# Fitting a nanobody to an ASCH domain protein

An exposed patch of hydrophobic side chains poses a problem of fit: a binder has to cover the carbon while leaving nearby backbone groups and charges with partners or with water. The site considered here, on an ASCH domain-containing protein from Clostridium septicum, mixes leucine, isoleucine, valine and phenylalanine with threonine, glutamate and lysine. All structures and outcomes below are a structural model's predictions, plausible but untested.

Target sequence: MVHIMKLNEREFENILFNNKILEVRLNDKKRRNIKPGDKIVFHKKNIILETIKVKVIRTYEFRTFNDVYSNFQSKLFGYPEKDKKQMLDLIYSIYTTKEEMYNGVKVIKFYII

Starting nanobody: QVQLQESGGGLVQAGGSLRLSCTTSGLSDDDYIMSWFRQAPGEEREFVGAIILIVDSTDYADSVKGRFTISRDNAKNTFYLQMNSLKTEDTAVYYCAAVRPPTKENRRPTFYWGQGTQVTVSS

This is the structural model for those sequences.
Amino acid sequence: MVHIMKLNEREFENILFNNKILEVRLNDKKRRNIKPGDKIVFHKKNIILETIKVKVIRTYEFRTFNDVYSNFQSKLFGYPEKDKKQMLDLIYSIYTTKEEMYNGVKVIKFYII
Amino acid sequence: QVQLQESGGGLVQAGGSLRLSCTTSGLSDDDYIMSWFRQAPGEEREFVGAIILIVDSTDYADSVKGRFTISRDNAKNTFYLQMNSLKTEDTAVYYCAAVRPPTKENRRPTFYWGQGTQVTVSS
Repeated sequence: MVHIMKLNEREFENILFNNKILEVRLNDKKRRNIKPGDKIVFHKKNIILETIKVKVIRTYEFRTFNDVYSNFQSKLFGYPEKDKKQMLDLIYSIYTTKEEMYNGVKVIKFYII
Repeated sequence: QVQLQESGGGLVQAGGSLRLSCTTSGLSDDDYIMSWFRQAPGEEREFVGAIILIVDSTDYADSVKGRFTISRDNAKNTFYLQMNSLKTEDTAVYYCAAVRPPTKENRRPTFYWGQGTQVTVSS
């Protein structure tokens, strides 16, 4: 199955140039359908012409983003310079704790194809 | 080798419609993004719309959204731009482009351009 997902510019560039191999999202209905072996087309939020096709290696589910960043180094998300606190500050600028509580979180491991 | 040729340009009155064609060769798979750009005299080339072939997903510039539609005919290796409710500000040379996205081996996109077709919208 092929999924389409938007990324902001920095996350998109991290896949190409900062060795990002993990993406973290709320585990909403759409994300629950993503399985190992599936493909994802990421594109920049404002620019449909910039895309990257990846293959899903594995997925992980956690209750919280804190659990995610306790289990994975920030460099795998494309941020070798950030510590756990900085990663949490970043992700909570995007998602609320209520959304986290309702959905849980999903980590998607992938590679560029 | 990827090659693109636009056709279907011409003179049309405001409020009218026109369909542009982009005939392609050398697209060996569905990993391309097909797009339309336009350039008015003295202006930069601007994005009009695109289709990501592998997921059949389209997007358009705000200035044309709701009036322009991209479609394709795989049997004819042809992409179309249907332009409705045309305005004088739509007057431009329209270009078809194919974009090869980054791959594992080449982390930079590659653009292929057609030669362009003139669209003139008179009041």

Numbering runs sequentially along each chain, without an antibody scheme. At the start, the binder's I33, F37, F47, I52 and D59 gathered around target I48, L49 and T51. Binder V55 met target V2 and I4, binder D31 paired with target K53, and CDR3 reached target L16. This design was the first lead.

1. D59->T/V99->F made the nanobody far less likely to bind, by the model. In CDR2, D59 had rested against target I48, while V99 in CDR3 had grazed target L49. The variant could not be placed reliably, so neither change could be singled out, and the starting design stayed.

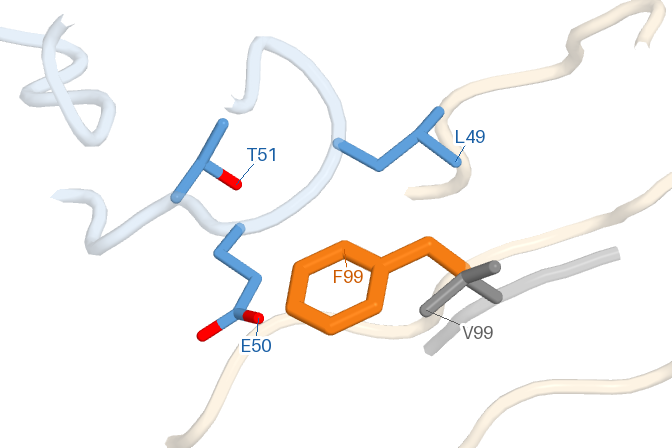
V99->F, with the old side chain gray, the new one orange, and target L49, E50 and T51 blue. Each close-up shows one of several predicted models, with close polar atoms joined by dashes; the description keeps to bonds found in a majority of the models.

2. D31->N ranked higher and became the current lead. This CDR1 residue traded its salt bridge with target K53 for simple packing, and binder K104 picked up target I113. Asparagine keeps aspartate's shape without its charge, but the contacts do not make clear why that helped.

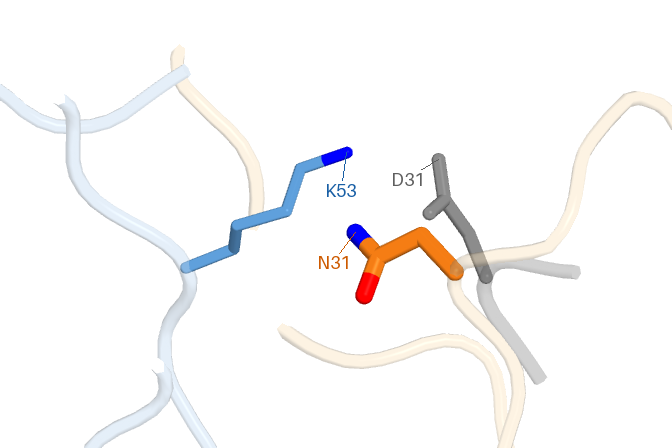
D31->N beside target K53.

3. V99->H/P102->L was predicted to stabilize the complex, and both CDR3 changes were kept. Where V99 had only brushed target L49, H99 packed against it and hydrogen-bonded to its backbone. L102 retained proline's contact with target L16, added target F12, and formed a backbone-to-backbone hydrogen bond with target T51. Unlike proline, leucine has a backbone NH to donate. Either change could explain the gain, which came amid some reshuffling of other contacts.

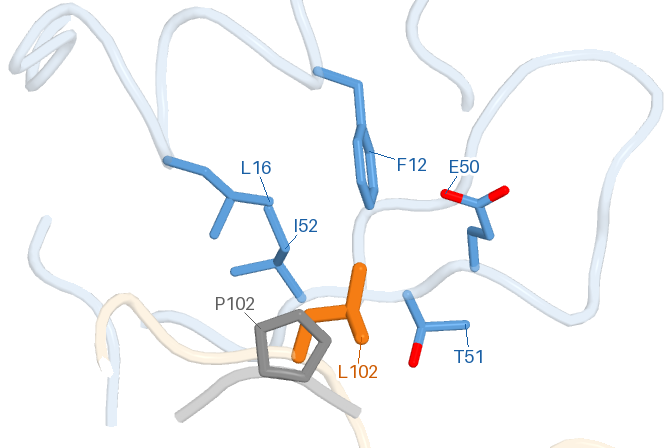
P102->L with target F12, L16 and T51.

4. I52->F brought a large predicted loss and was dropped. The binder's I52, in CDR2, had nestled among target V41, I48 and T51. With phenylalanine, no dependable arrangement of the complex emerged, perhaps because the rigid ring was too big for that space.

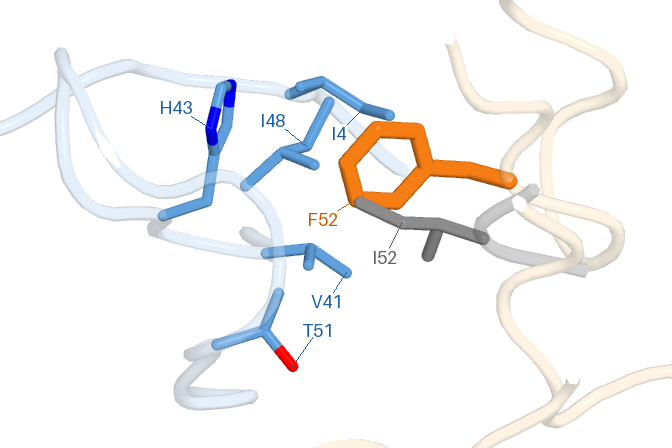
Binder I52->F among target V41, I48 and T51.

5. I33->L/F111->W ranked far below the current lead. I33 in CDR1 had leaned on target T51, and F111 in CDR3 had skimmed target L49. The model found no convincing placement for the variant, leaving open whether altered branching, the larger ring or both were responsible.

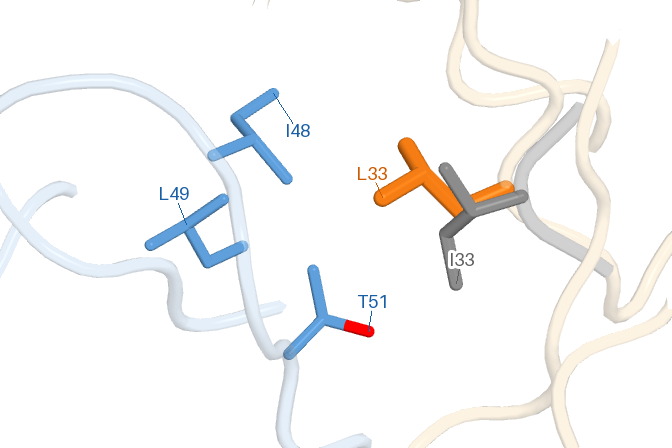
I33->L near target I48, L49 and T51.

6. I33->H/V55->M was predicted to destabilize the complex severely and was discarded. A polar ring replaced the isoleucine against target T51, and a longer, flexible chain replaced the CDR2 valine against target V2 and I4. Either might have spoiled the fit, but the structure was too uncertain to tell.

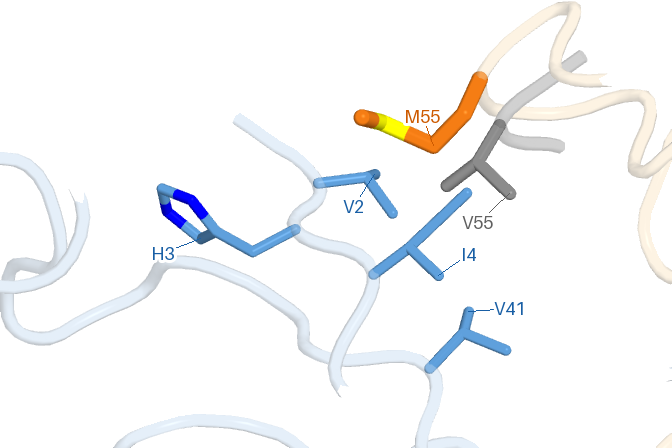
V55->M near target V2, I4 and V41.

7. I54->T/L102->Y ranked lower, leaving the lead in place. In CDR2, threonine loosened the packing that I54 had made with target V2. Y102 preserved leucine's contacts, added target E50 and I52, and hydrogen-bonded to that glutamate. However, binder N31, F37 and F47 lost their packing against target K53, L49 and I48, respectively. Better contact at one spot may have cost too much elsewhere.

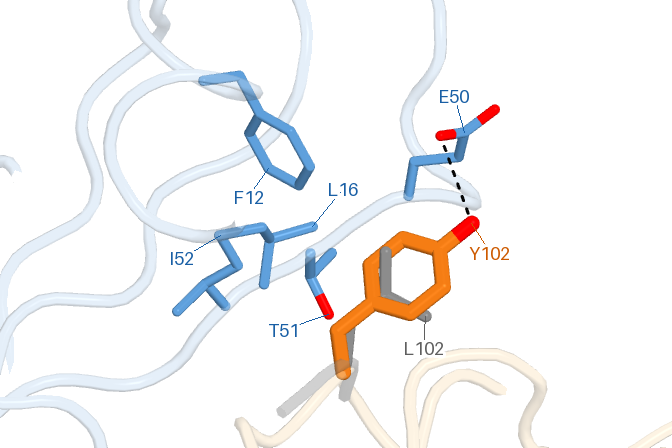
L102->Y with target F12, L16, E50 and I52.

8. R107->P was more likely to bind, by the model, and was carried forward. This CDR3 position gave up a hydrogen bond to the backbone of target L16 but stayed against target F17, while binder K104 gained contact with target L16. Proline restricts backbone motion, so it may have steadied a useful loop shape.

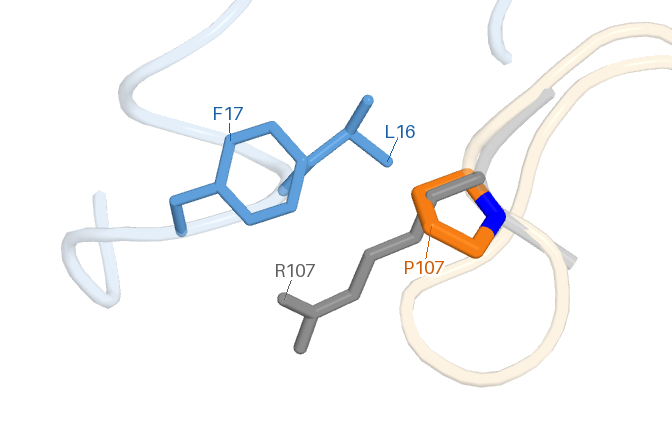
R107->P beside target L16 and F17.

9. P101->L gave a predicted gain and joined the lead. The CDR3 proline had only lightly touched target T51, I52 and K53, whereas leucine settled against target T51. Binder I33, I54 and P107 gained target L49, K53 and L16, respectively, although binder L102 lost target L16. Leucine's longer reach and freer backbone probably helped the loops seat.

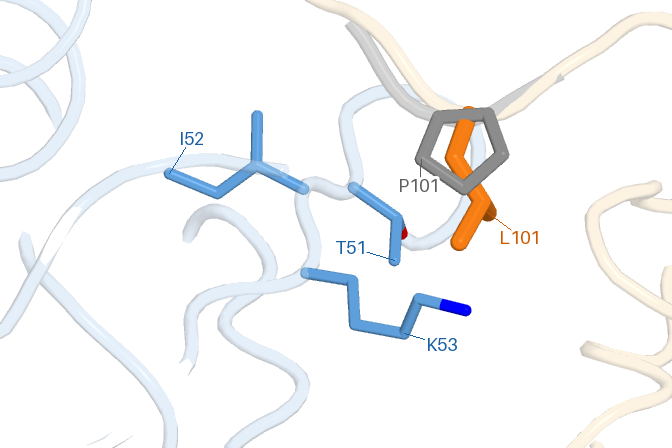
P101->L with target T51, I52 and K53.

10. V55->L/S57->L was less likely to bind, by the model, and was set aside. Both CDR2 leucines found extra surface: L55 added target I4 to V2 and V41, and L57 packed against target I4 and I48, which serine had scarcely reached. Yet binder F47 lost target I48, and binder I52 lost target T51, suggesting that the added bulk displaced more useful packing.

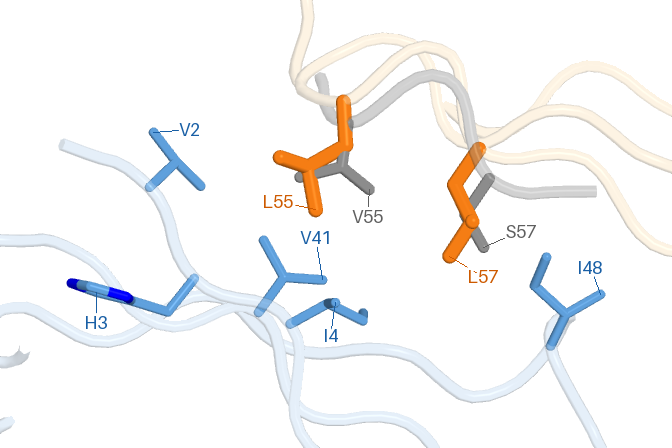
V55->L/S57->L near target V2, I4, V41 and I48.

11. K104->A was predicted to destabilize the complex, so lysine stayed. In the current lead, this CDR3 residue hydrogen-bonded to target N19 and lay against target I112. Alanine merely grazed target L16 and I112. The loss probably reflects lysine's double use, as a long carbon chain for packing and an amine for hydrogen bonding.

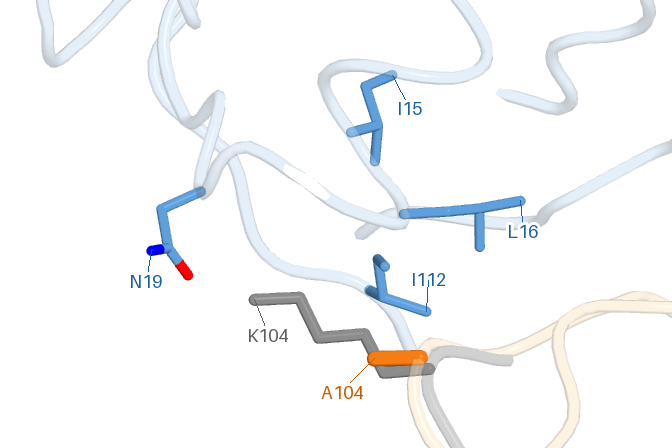
K104->A with target L16, N19 and I112.

12. D59->V ranked far lower and was not kept. Valine packed against target I48 as aspartate had, and binder V55 gained target I4, but binder F47 and I52 slipped off target I48 and T51, respectively. Those shifts hardly explain so large a loss. Like the threonine in variant 1, valine branches close to the backbone and lacks a charge, and either trait may matter.

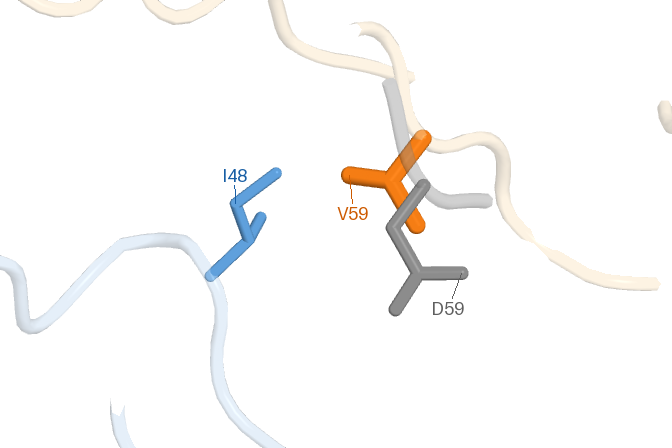
D59->V beside target I48.

13. S57->G left the ranking about where it was, and serine remained. Both residues made only glancing contact with target I4 and I48, so the hydroxyl at this CDR2 position appeared to contribute little.

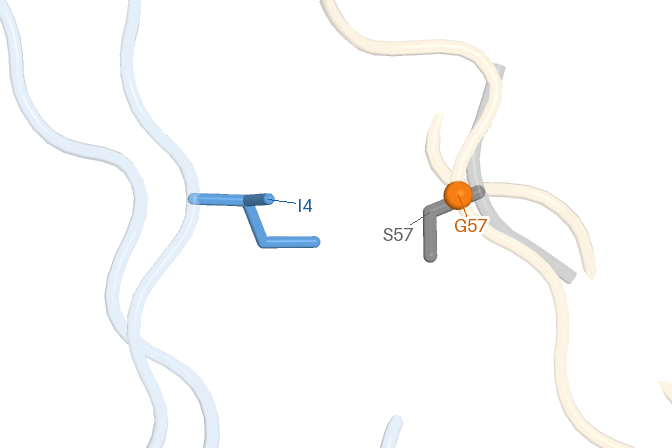
S57->G near target I4.

14. A50->L produced a large predicted loss and was rejected. The CDR2 alanine had sat just within reach of target I48 and L49, and leucine packed against both. Despite new contacts farther out, binder F47 lost target I48, and binder I52 lost target I48 and T51. The larger side chain seems to have wedged its neighbors away.

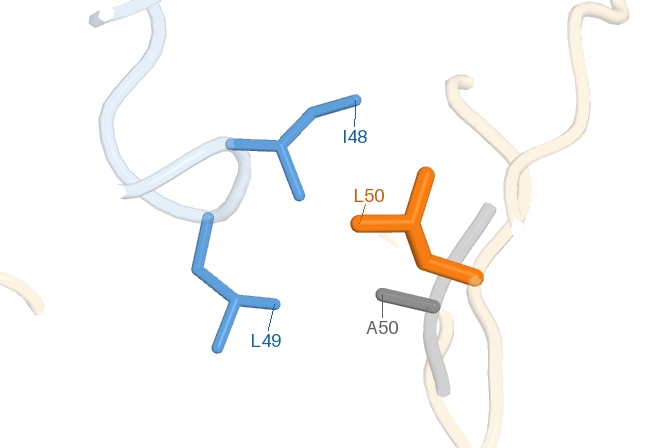
A50->L beside target I48 and L49.

15. I52->L was about as likely to bind as the lead, by the model, and was not adopted. Leucine held target I48 and T51 but let go of V41, with several shifts elsewhere. Set beside the phenylalanine result, this suggests that the binder position tolerates different branching more readily than an aromatic ring.

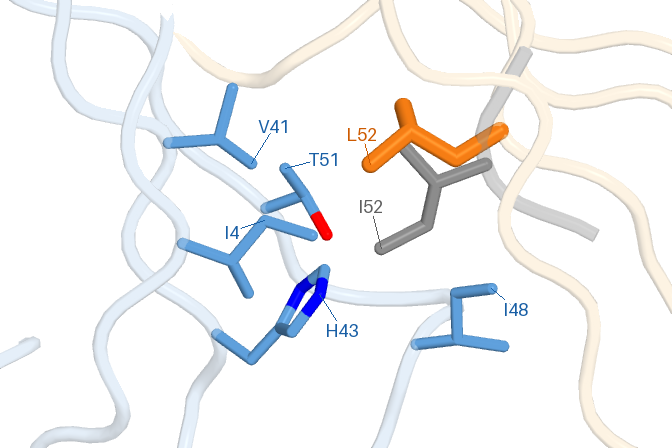
Binder I52->L among target V41, I48 and T51.

16. I54->L brought neither a predicted gain nor a loss, so the lead stood. Leucine maintained the contact with target K53 and added target V41. These equally sized hydrophobic side chains seemed interchangeable here.

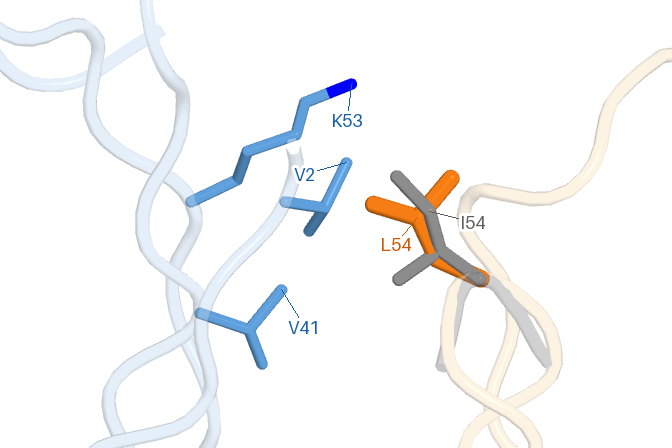
I54->L with target V2, V41 and K53.

17. S57->L ranked roughly level with the lead, which kept its serine. Leucine turned a faint touch on target I48 into packing, and binder F47 and I52 held their contacts. Since this change was neutral alone, the loss in variant 10 probably came from V55->L or from the two leucines together.

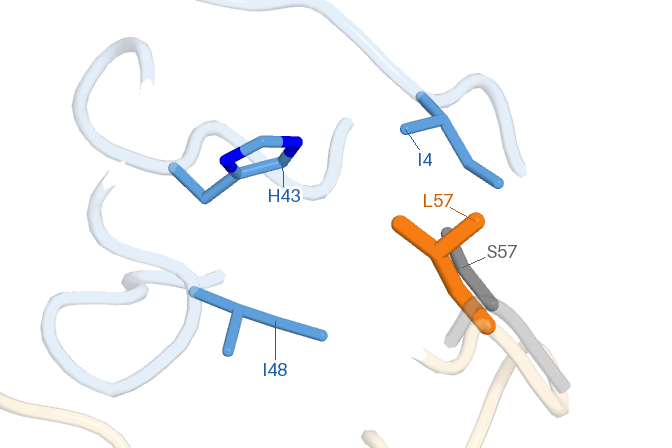
S57->L near target I4, H43 and I48.

18. N31->D left predicted stability essentially unchanged, and asparagine stayed. Its hydrogen bond to target K53 became a salt bridge, as in the starting design. The advantage of asparagine in variant 2 therefore seems to have depended on the surrounding interface.

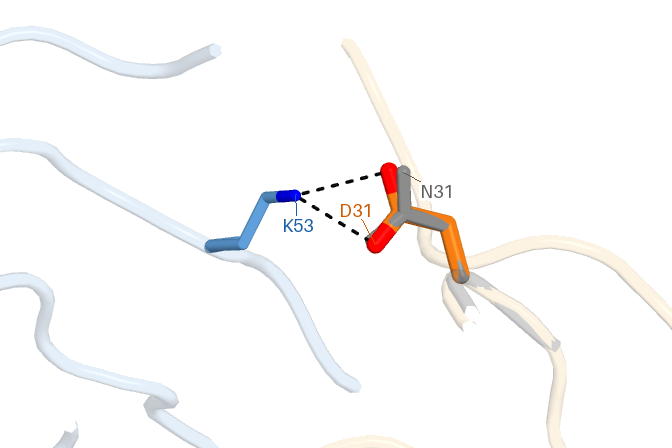
N31->D beside target K53.

The best design overall was variant 9, carrying D31->N/V99->H/P101->L/P102->L/R107->P. It ranked far higher than the start, and its interface was predicted with confidence.

Final nanobody: QVQLQESGGGLVQAGGSLRLSCTTSGLSDDNYIMSWFRQAPGEEREFVGAIILIVDSTDYADSVKGRFTISRDNAKNTFYLQMNSLKTEDTAVYYCAAHRLLTKENPRPTFYWGQGTQVTVSS

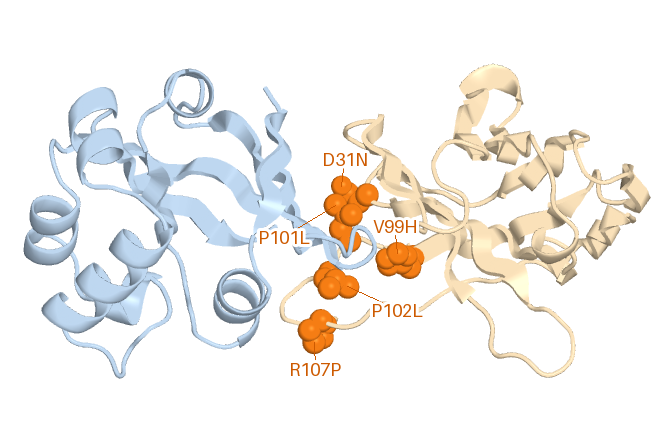
The final complex, with the target pale blue, the binder pale orange, and side chains that differ from the start as orange spheres.

The predictions favor a binder that fits closely around target I48, L49 and T51. Binder I33, framework F47 and an isoleucine or leucine at 52 supply the hydrophobic packing, alongside a small alanine at 50 and aspartate at 59. Binder V55 covers target V2 and V41, while asparagine or aspartate at 31 partners target K53. Binder position 54 accepts isoleucine or leucine, and 57 accepts glycine, serine or leucine.

In CDR3, the model favors packing combined with hydrogen bonds. H99 and L102, tested as a pair, engage the backbone of target L49 and T51, and L101 adds packing on target T51. Binder K104 provides the long, polar-tipped reach to target N19, and binder P107 lies against target L16 and F17.

The predictions argue against bulk at binder position 50, phenylalanine at 52, valine at 59 and trimming K104 to alanine. On this target, extra hydrophobic contact was no guarantee of a predicted gain, particularly when it disturbed the existing fit around target I48 and T51.